# Design review: a minibinder against a putative phosphoglycerate mutase

The target is a putative phosphoglycerate mutase from Pseudonocardiaceae.

Target sequence: MKLILVRHGETASNLKMALDSLPPGPPLTEAGVAQAAALASSLAADESVAAVYASTAVRAQQTAAPVAAAFGLEVEVLEGVQEIFCGDLEGRHDREAFEIFLTTVRSWAEGDLDLAIPGGESGRRVIDRFVAAVDKVAARHAPDDTFVLVSHGGSVRMAALALARNVQPALAEAGLLPNTGRVVLEDSGAGWTCTSWTGVDAIV

Starting binder, the first reference: MSKEIVEKFKKIEENSNPTPDEKKKYEESIKRLSSPDEEDRKDALMELYYLAYQTNAFFPSDFKEDLKK

Nothing here has been measured in the laboratory: the structures, contacts and binding effects are all computational predictions.

## Aspartate in place of Glu47

The first mutation puts aspartate in place of Glu47, on the binder's third helix. In the reference, Glu47 has no steady contact with the target.

Mutant with aspartate at 47, standing against the reference: predicted to match it. The reference stays as it is. Asp47 makes only slight contact with the target's Met17. The mutation keeps the negative charge and shortens a side chain that was doing little at the interface, which probably explains the small effect.

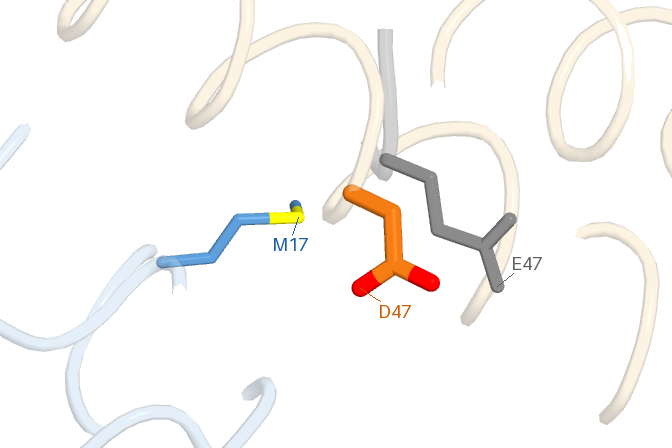
Aspartate in place of the binder's Glu47 (new side chain orange, old one gray), with the target's Met17 in blue. Here and below, any dashes link polar atoms that lie close in one sampled model; the text goes by what most predictions agree on, which may be fewer bonds.

## Tyrosine in place of Phe59

Phe59 lies in the loop after the third helix, where it rests against the target's Val105, Gly154 and Arg157. The mutation is tyrosine in place of Phe59.

Compared with the reference, this mutant is predicted to preserve affinity for the target, so the reference is unchanged. Tyr59 keeps Val105 and Arg157 but loses Gly154, and the binder's Phe63 no longer reaches Arg106. The likely reason is similarity: both side chains are large aromatic rings, and the added hydroxyl finds no new partner.

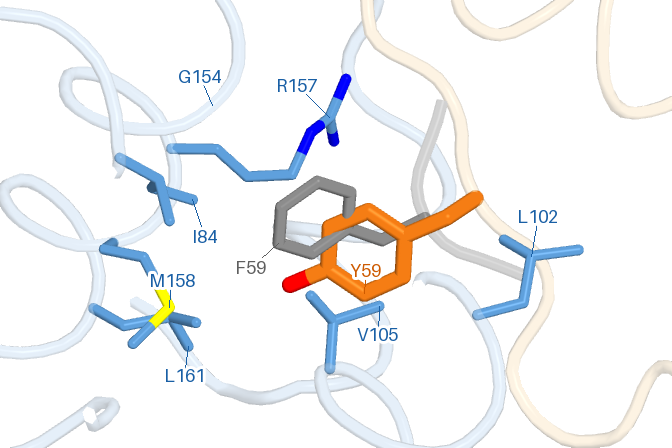
Tyrosine in place of the binder's Phe59, near the target's Ile84, Leu102, Val105, Gly154, Arg157, Met158 and Leu161.

## Tyrosine in place of Ala57

Ala57 sits in the same loop. Its small side chain touches the target's Gly153, and its backbone hydrogen-bonds to Arg157. The mutation is tyrosine in place of Ala57.

Let's talk about what this does: it is predicted to help binding, and the mutant becomes the reference. Yet Tyr57 itself has no steady target contact. Instead, the whole binder shifts. Glu39 gains a salt bridge with the target's Arg95, Lys42 settles against that same arginine, and Asp21 meets Leu15. In exchange, Asn15 leaves Leu176, Tyr50 loses a side-chain hydrogen bond to the backbone of Met17, and Glu22 moves away from the like-charged Glu10. The gain probably comes from the new placement, but the contacts don't show why tyrosine brings it about.

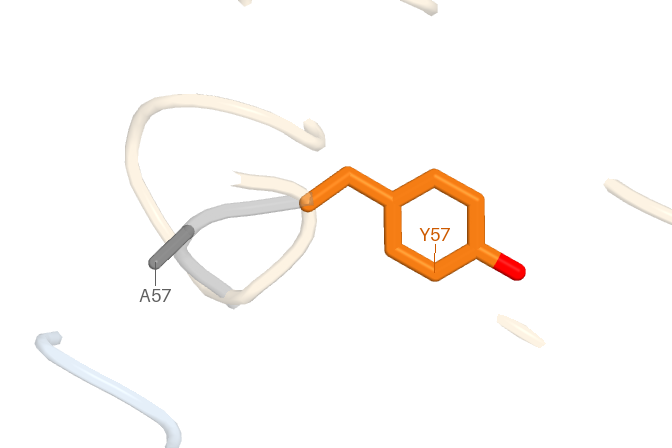
Tyrosine in place of the binder's Ala57, with the old binder laid onto the new pose; no target residue is close enough to be drawn.

## Leucine in place of Lys25

Lys25, on the second helix, lies along the target's Leu15 and Met17, and its side chain hydrogen-bonds to the backbone of Leu15. The mutation is leucine in place of Lys25.

Mutant with leucine at 25, standing against the reference: predicted to outperform it. It becomes the new reference. Leu25 gives up the hydrogen bond but still covers Leu15 and Met17. Elsewhere, Glu22 again sits close to the target's Glu10, and Phe63 loses Thr103. A nonpolar side chain is probably the better match for two nonpolar neighbors.

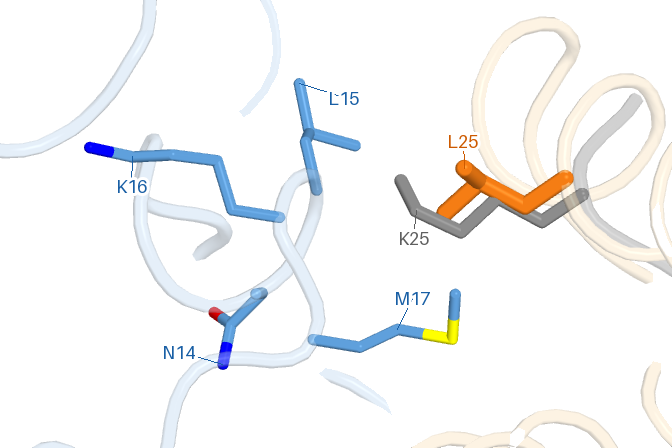
Leucine in place of the binder's Lys25, beside the target's Asn14, Leu15, Lys16 and Met17.

## Valine in place of Glu47

In the current reference, Glu47 does meet the target, lying against Met17 and Phe98. The mutation is valine in place of Glu47.

Compared with the reference, this mutant is predicted to reduce affinity for the target, and by a large margin. The reference stands. Val47 still touches Met17 but no longer reaches Phe98. Valine is shorter and uncharged, so reach, charge or both may matter here; one lost contact seems too little to explain so large a drop.

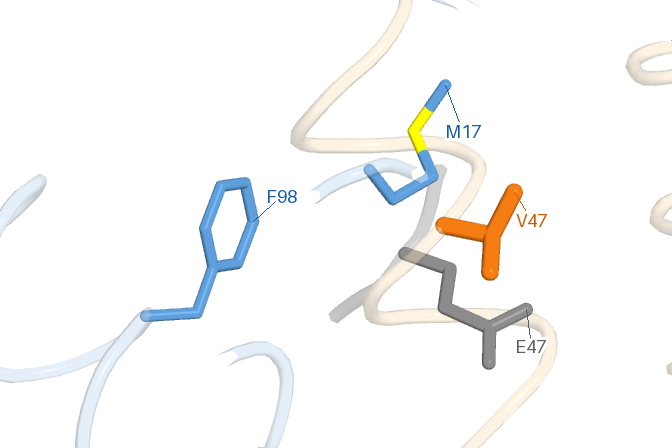
Valine in place of the binder's Glu47, with the target's Met17 and Phe98.

## Leucine in place of Tyr53

Tyr53, on the third helix, covers the target's Phe101 and Leu102, while its backbone hydrogen-bonds to Arg157. The mutation is leucine in place of Tyr53.

Let's talk about the result: the mutation is predicted to hurt binding badly, and the reference is kept. Leu53 retains Phe101 but loses both Leu102 and the backbone hydrogen bond. Around it, Glu47 loses Phe98 and Tyr50 loses Phe101, while Tyr49 picks up Phe98 and Lys42 moves away from the like-charged Arg95. The smaller, nonaromatic side chain probably covers too little of this nonpolar patch.

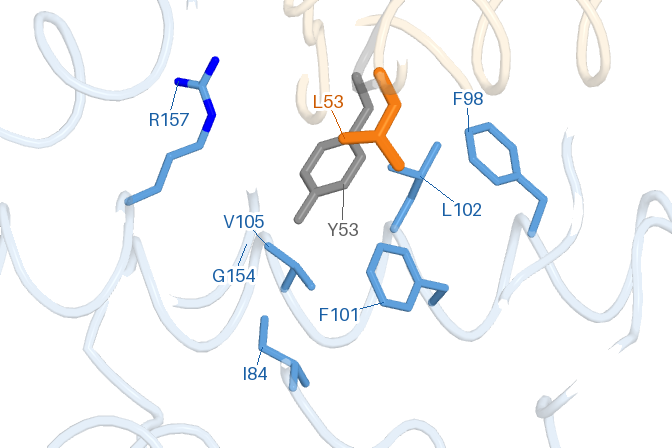
Leucine in place of the binder's Tyr53, among the target's Ile84, Phe98, Phe101, Leu102, Val105, Gly154 and Arg157.

## Tryptophan in place of Tyr53

The same tyrosine, with the same contacts to Phe101, Leu102 and Arg157, now gives way to a larger ring: tryptophan in place of Tyr53.

Mutant with tryptophan at 53, standing against the reference: predicted to match it. The reference does not change. Trp53 holds all the old contacts and adds Val105 and Gly154. Phe63 gains Thr103, but Phe59 lets go of Val105 and Glu173. A large aromatic ring evidently still fits in the model, and the losses at Phe59 may offset what tryptophan adds.

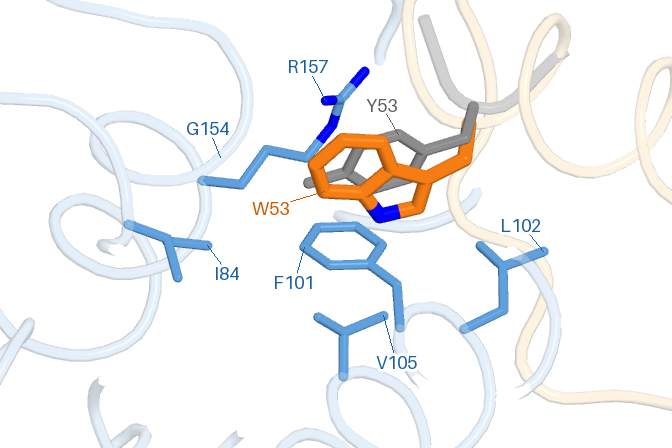
Tryptophan in place of the binder's Tyr53, with the target's Ile84, Phe101, Leu102, Val105, Gly154 and Arg157.

## Arginine in place of Tyr50

Tyr50, also on the third helix, lies among four nonpolar target residues: Met17, Leu19, Phe98 and Phe101. The mutation is arginine in place of Tyr50.

Compared with the reference, this mutant is predicted to reduce affinity for the target severely, so the reference remains. Arg50 keeps Met17 and Phe98, touches His93 and forms a side-chain hydrogen bond to that residue's backbone. It loses Leu19 and Phe101, and both Asp21 and Leu25 come away from Leu15. A charged, flexible side chain is probably a poor substitute for an aromatic ring in nonpolar surroundings, even with a new hydrogen bond.

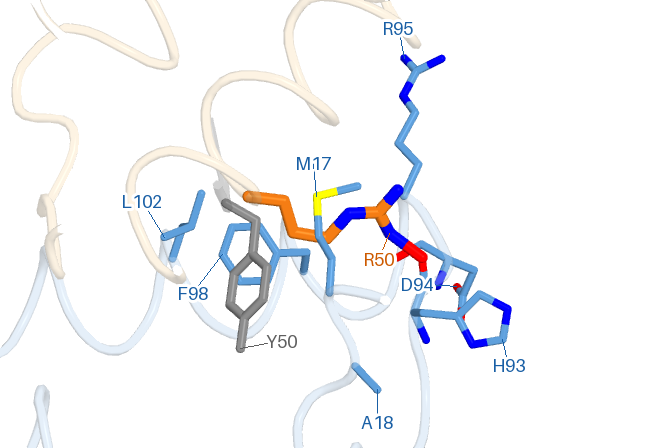
Arginine in place of the binder's Tyr50, near the target's Met17, Ala18, His93, Asp94, Arg95, Phe98 and Leu102.

## Phenylalanine in place of Thr19

Thr19 sits in the loop before the second helix and makes only light contact with the target's Glu10 and Gln35. The mutation is phenylalanine in place of Thr19.

Let's talk about how it fares: it is predicted to hurt binding, and the reference stays. Phe19 lies more firmly against Gln35, and Phe59 gains Ala172, so the contacts alone don't account for the decline. One possible reason is that a greasy ring gains little beside polar and charged neighbors.

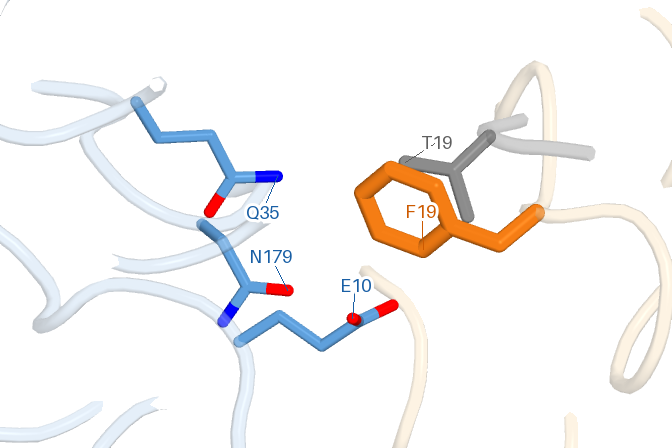
Phenylalanine in place of the binder's Thr19, with the target's Glu10, Gln35 and Asn179.

## Phenylalanine in place of Tyr49

Tyr49, on the third helix, just grazes the target's Leu102. The mutation is phenylalanine in place of Tyr49, which removes a single hydroxyl.

Mutant with phenylalanine at 49, standing against the reference: predicted to underperform it. The reference is retained. Phe49 grazes Leu102 just as the tyrosine did, so the contacts offer no explanation. The lost hydroxyl is the only chemical difference, but what it does in the reference is unclear.

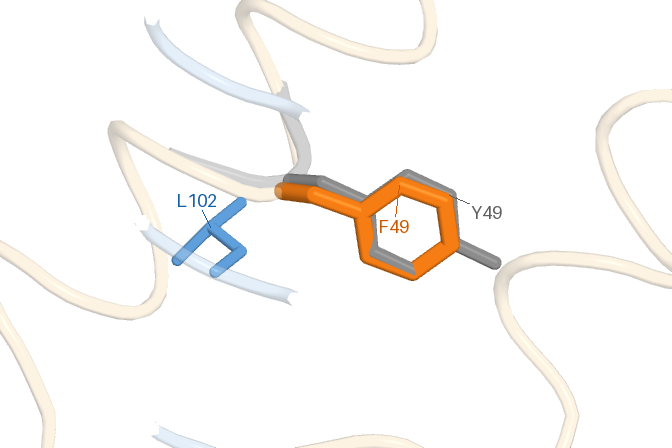
Phenylalanine in place of the binder's Tyr49, with the target's Leu102.

## Aspartate in place of Glu47, in the current reference

This mutation repeats the first one, but in a shifted pose where Glu47 now lies against the target's Met17 and Phe98. Again, aspartate takes the place of Glu47.

Compared with the reference, the mutant is predicted to reduce affinity for the target by a large margin. The reference is not replaced. Asp47 keeps Met17 and loses Phe98, as valine did. Since aspartate preserves the charge, charge alone is evidently not enough; the shorter reach is a plausible part of the problem.

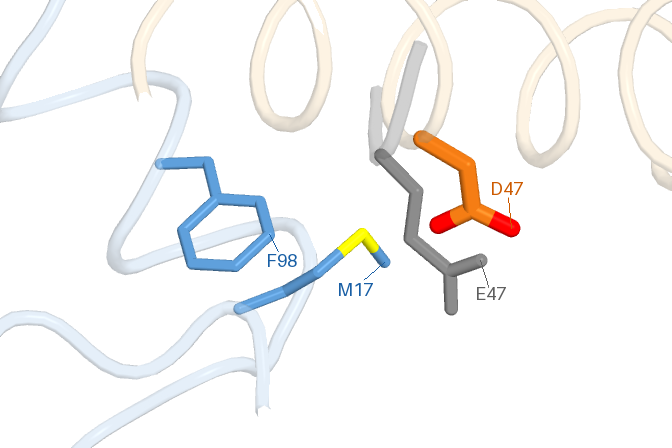
Aspartate in place of the binder's Glu47 in the later pose, with the target's Met17 and Phe98.

## Leucine in place of Tyr57

In the current reference, Tyr57 rests against the target's Arg157 and Ala172. The mutation is leucine in place of Tyr57.

Let's talk about the effect: the mutation is predicted not to change binding, and the reference carries on. Leu57 has only a light touch on Glu173, while Phe63 gains Thr103. The tyrosine's own contacts therefore seem dispensable, and an aromatic ring is probably not essential here.

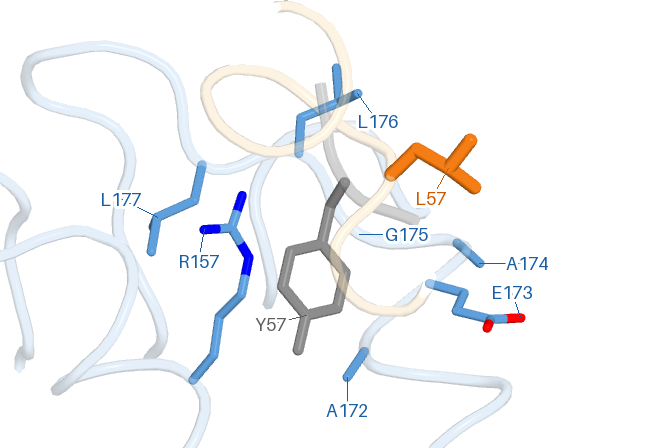
Leucine in place of the binder's Tyr57, near the target's Arg157, Ala172, Glu173, Ala174, Gly175, Leu176 and Leu177.

## Valine in place of Phe59

Phe59 now lies against the target's Val105, Arg106, Ala109 and Glu173. The mutation is valine in place of Phe59.

Mutant with valine at 59, standing against the reference: predicted to match it. The reference holds. Val59 gives up Ala109 and Glu173 but keeps Val105 and Arg106, adds Leu102, and gains a backbone hydrogen bond to Arg106. Phe63 also gains Thr103. The smaller side chain is still nonpolar, and the new contacts probably make up for its lost size.

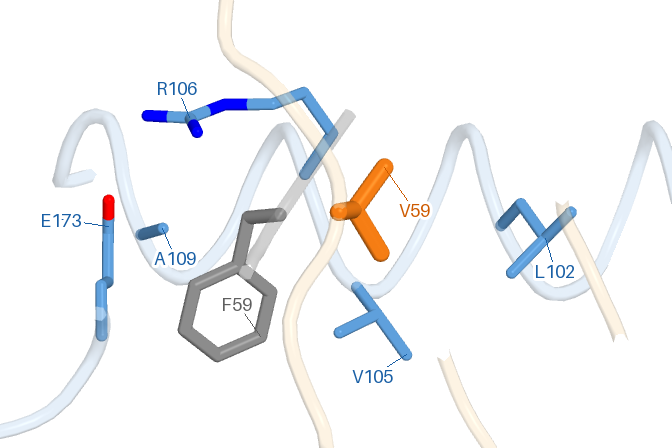
Valine in place of the binder's Phe59, with the target's Leu102, Val105, Arg106, Ala109 and Glu173.

## Aspartate in place of Leu25

Leu25 covers the target's Leu15 and Met17. The mutation is aspartate in place of Leu25.

Compared with the reference, this mutant is predicted to reduce affinity for the target greatly, leaving the reference in place. Asp25 loses Leu15 and has only a faint contact with Met17. Phe59 gains Ala172, and Glu22 is no longer close to Glu10, but neither change rescues the prediction. A short, charged side chain is probably unable to replace leucine's nonpolar cover.

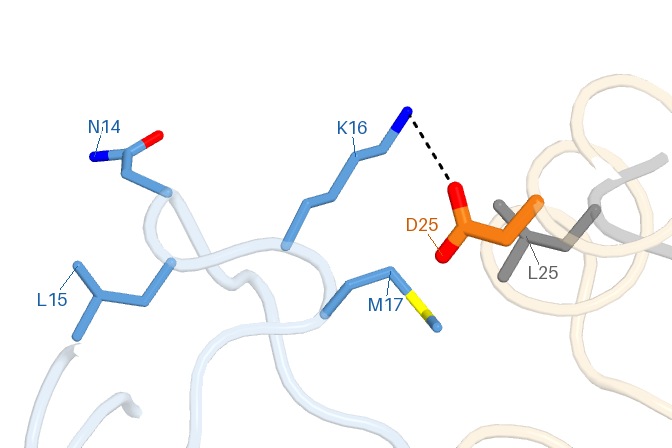
Aspartate in place of the binder's Leu25, beside the target's Asn14, Leu15, Lys16 and Met17.

## Threonine in place of Glu22

Glu22, on the second helix, sits close to the target's Glu10, negative facing negative. The mutation is threonine in place of Glu22.

Let's talk about the outcome: the mutation is predicted to leave binding unchanged, so the reference stays. Thr22 removes the like-charge pairing and hydrogen-bonds to Glu10. That looks favorable on paper, but the contacts don't show why it brings no predicted gain.

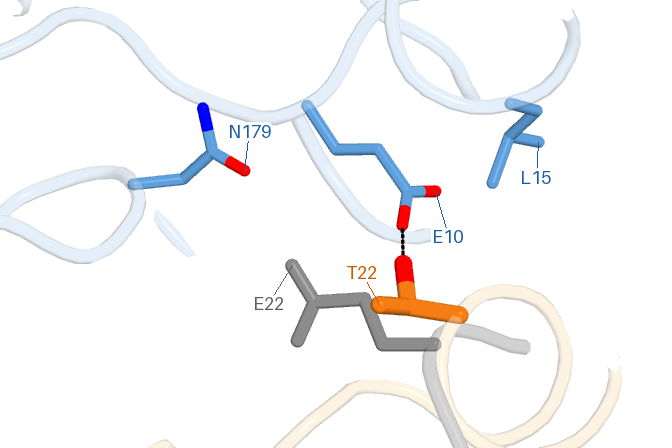
Threonine in place of the binder's Glu22, with the target's Glu10, Leu15 and Asn179.

## Methionine in place of Tyr53

Tyr53 still covers the target's Phe101 and Leu102, with its backbone bonded to Arg157. The mutation is methionine in place of Tyr53.

Mutant with methionine at 53, standing against the reference: predicted to underperform it by a wide margin. The reference is kept. Met53 touches Phe98 and Phe101, but loses Leu102 and the backbone hydrogen bond. Tyr50 gains a side-chain hydrogen bond to the backbone of Ala18 and loses Phe101; Glu47 loses Phe98, and Thr19 meets Glu10. As with leucine, the likely problem is a nonpolar side chain without the broad aromatic ring.

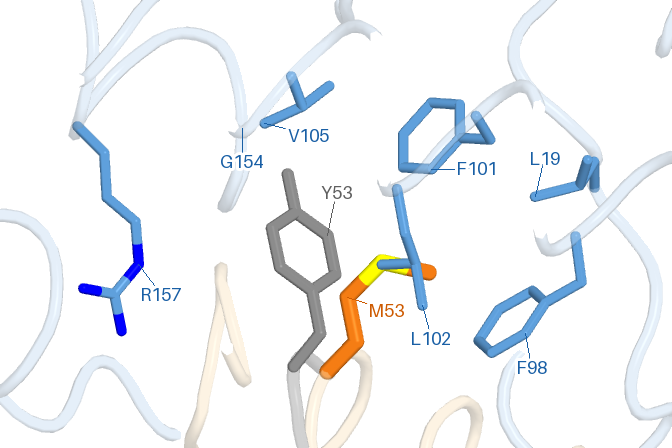
Methionine in place of the binder's Tyr53, among the target's Leu19, Phe98, Phe101, Leu102, Val105, Gly154 and Arg157.

## Arginine in place of Glu22

Glu22 again starts out near the like-charged Glu10 of the target. This time the mutation is arginine in place of Glu22, which reverses the charge.

Compared with the reference, this mutant is predicted to enhance affinity for the target, and it becomes the reference. Arg22 lightly touches Glu10, Asn14 and Leu15. Farther away, the backbone of Thr55 bonds to Arg157, Phe58 gains Gly154 and Phe59 gains Pro169, while Glu47 loses Phe98. Placing a positive charge near Glu10 is the likely benefit, though the distant changes may contribute.

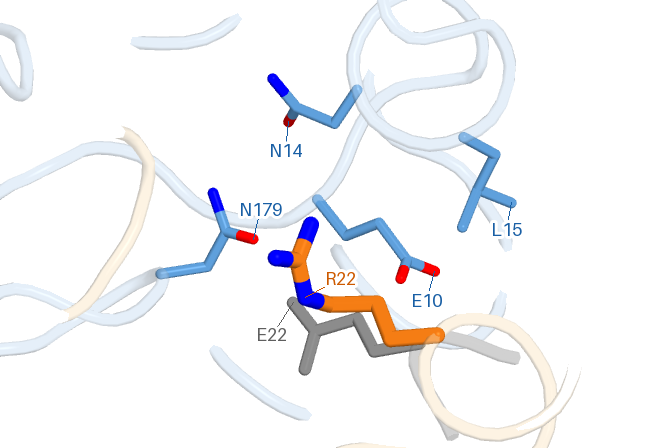
Arginine in place of the binder's Glu22, with the target's Glu10, Asn14, Leu15 and Asn179.

## The overall best design

The last reference is the best design overall. It carries Tyr57, Leu25 and Arg22, and is predicted to bind far better than the starting binder.

Final sequence: MSKEIVEKFKKIEENSNPTPDRKKLYEESIKRLSSPDEEDRKDALMELYYLAYQTNYFFPSDFKEDLKK

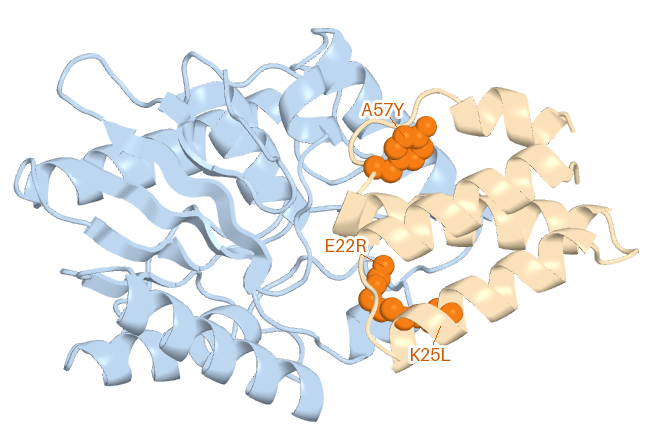
The whole final complex, target pale blue and binder pale orange, with the side chains that differ from the start shown as orange spheres.

## What this target wants from a binder

The predictions favor a third helix that presents aromatic rings to the target's nonpolar patch. Position 53 accepts tyrosine or tryptophan, but not leucine or methionine. Position 50 favors tyrosine over arginine, and position 49 favors tyrosine over phenylalanine, for reasons the contacts leave open.

At position 47, keep glutamate: in the shifted pose, both aspartate and valine are predicted to cost a great deal. Contact with Phe98 cannot be the whole story, because the final design loses it too.

On the second helix, position 25 wants a nonpolar side chain against Leu15 and Met17; leucine is favored over lysine, and aspartate is to be avoided. Position 22, near Glu10, favors arginine, while threonine does no better than glutamate.

The loop is more forgiving. Position 59 tolerates phenylalanine, valine and, in the starting pose, tyrosine. At position 57, tyrosine is favored over alanine, and leucine serves about as well as tyrosine. In the loop before the second helix, avoid phenylalanine at position 19.

Finally, Glu39 and Asp43 form salt bridges with the target's Arg95 in the final model. Neither was varied, so keeping these negative charges is a sensible default rather than a tested lesson.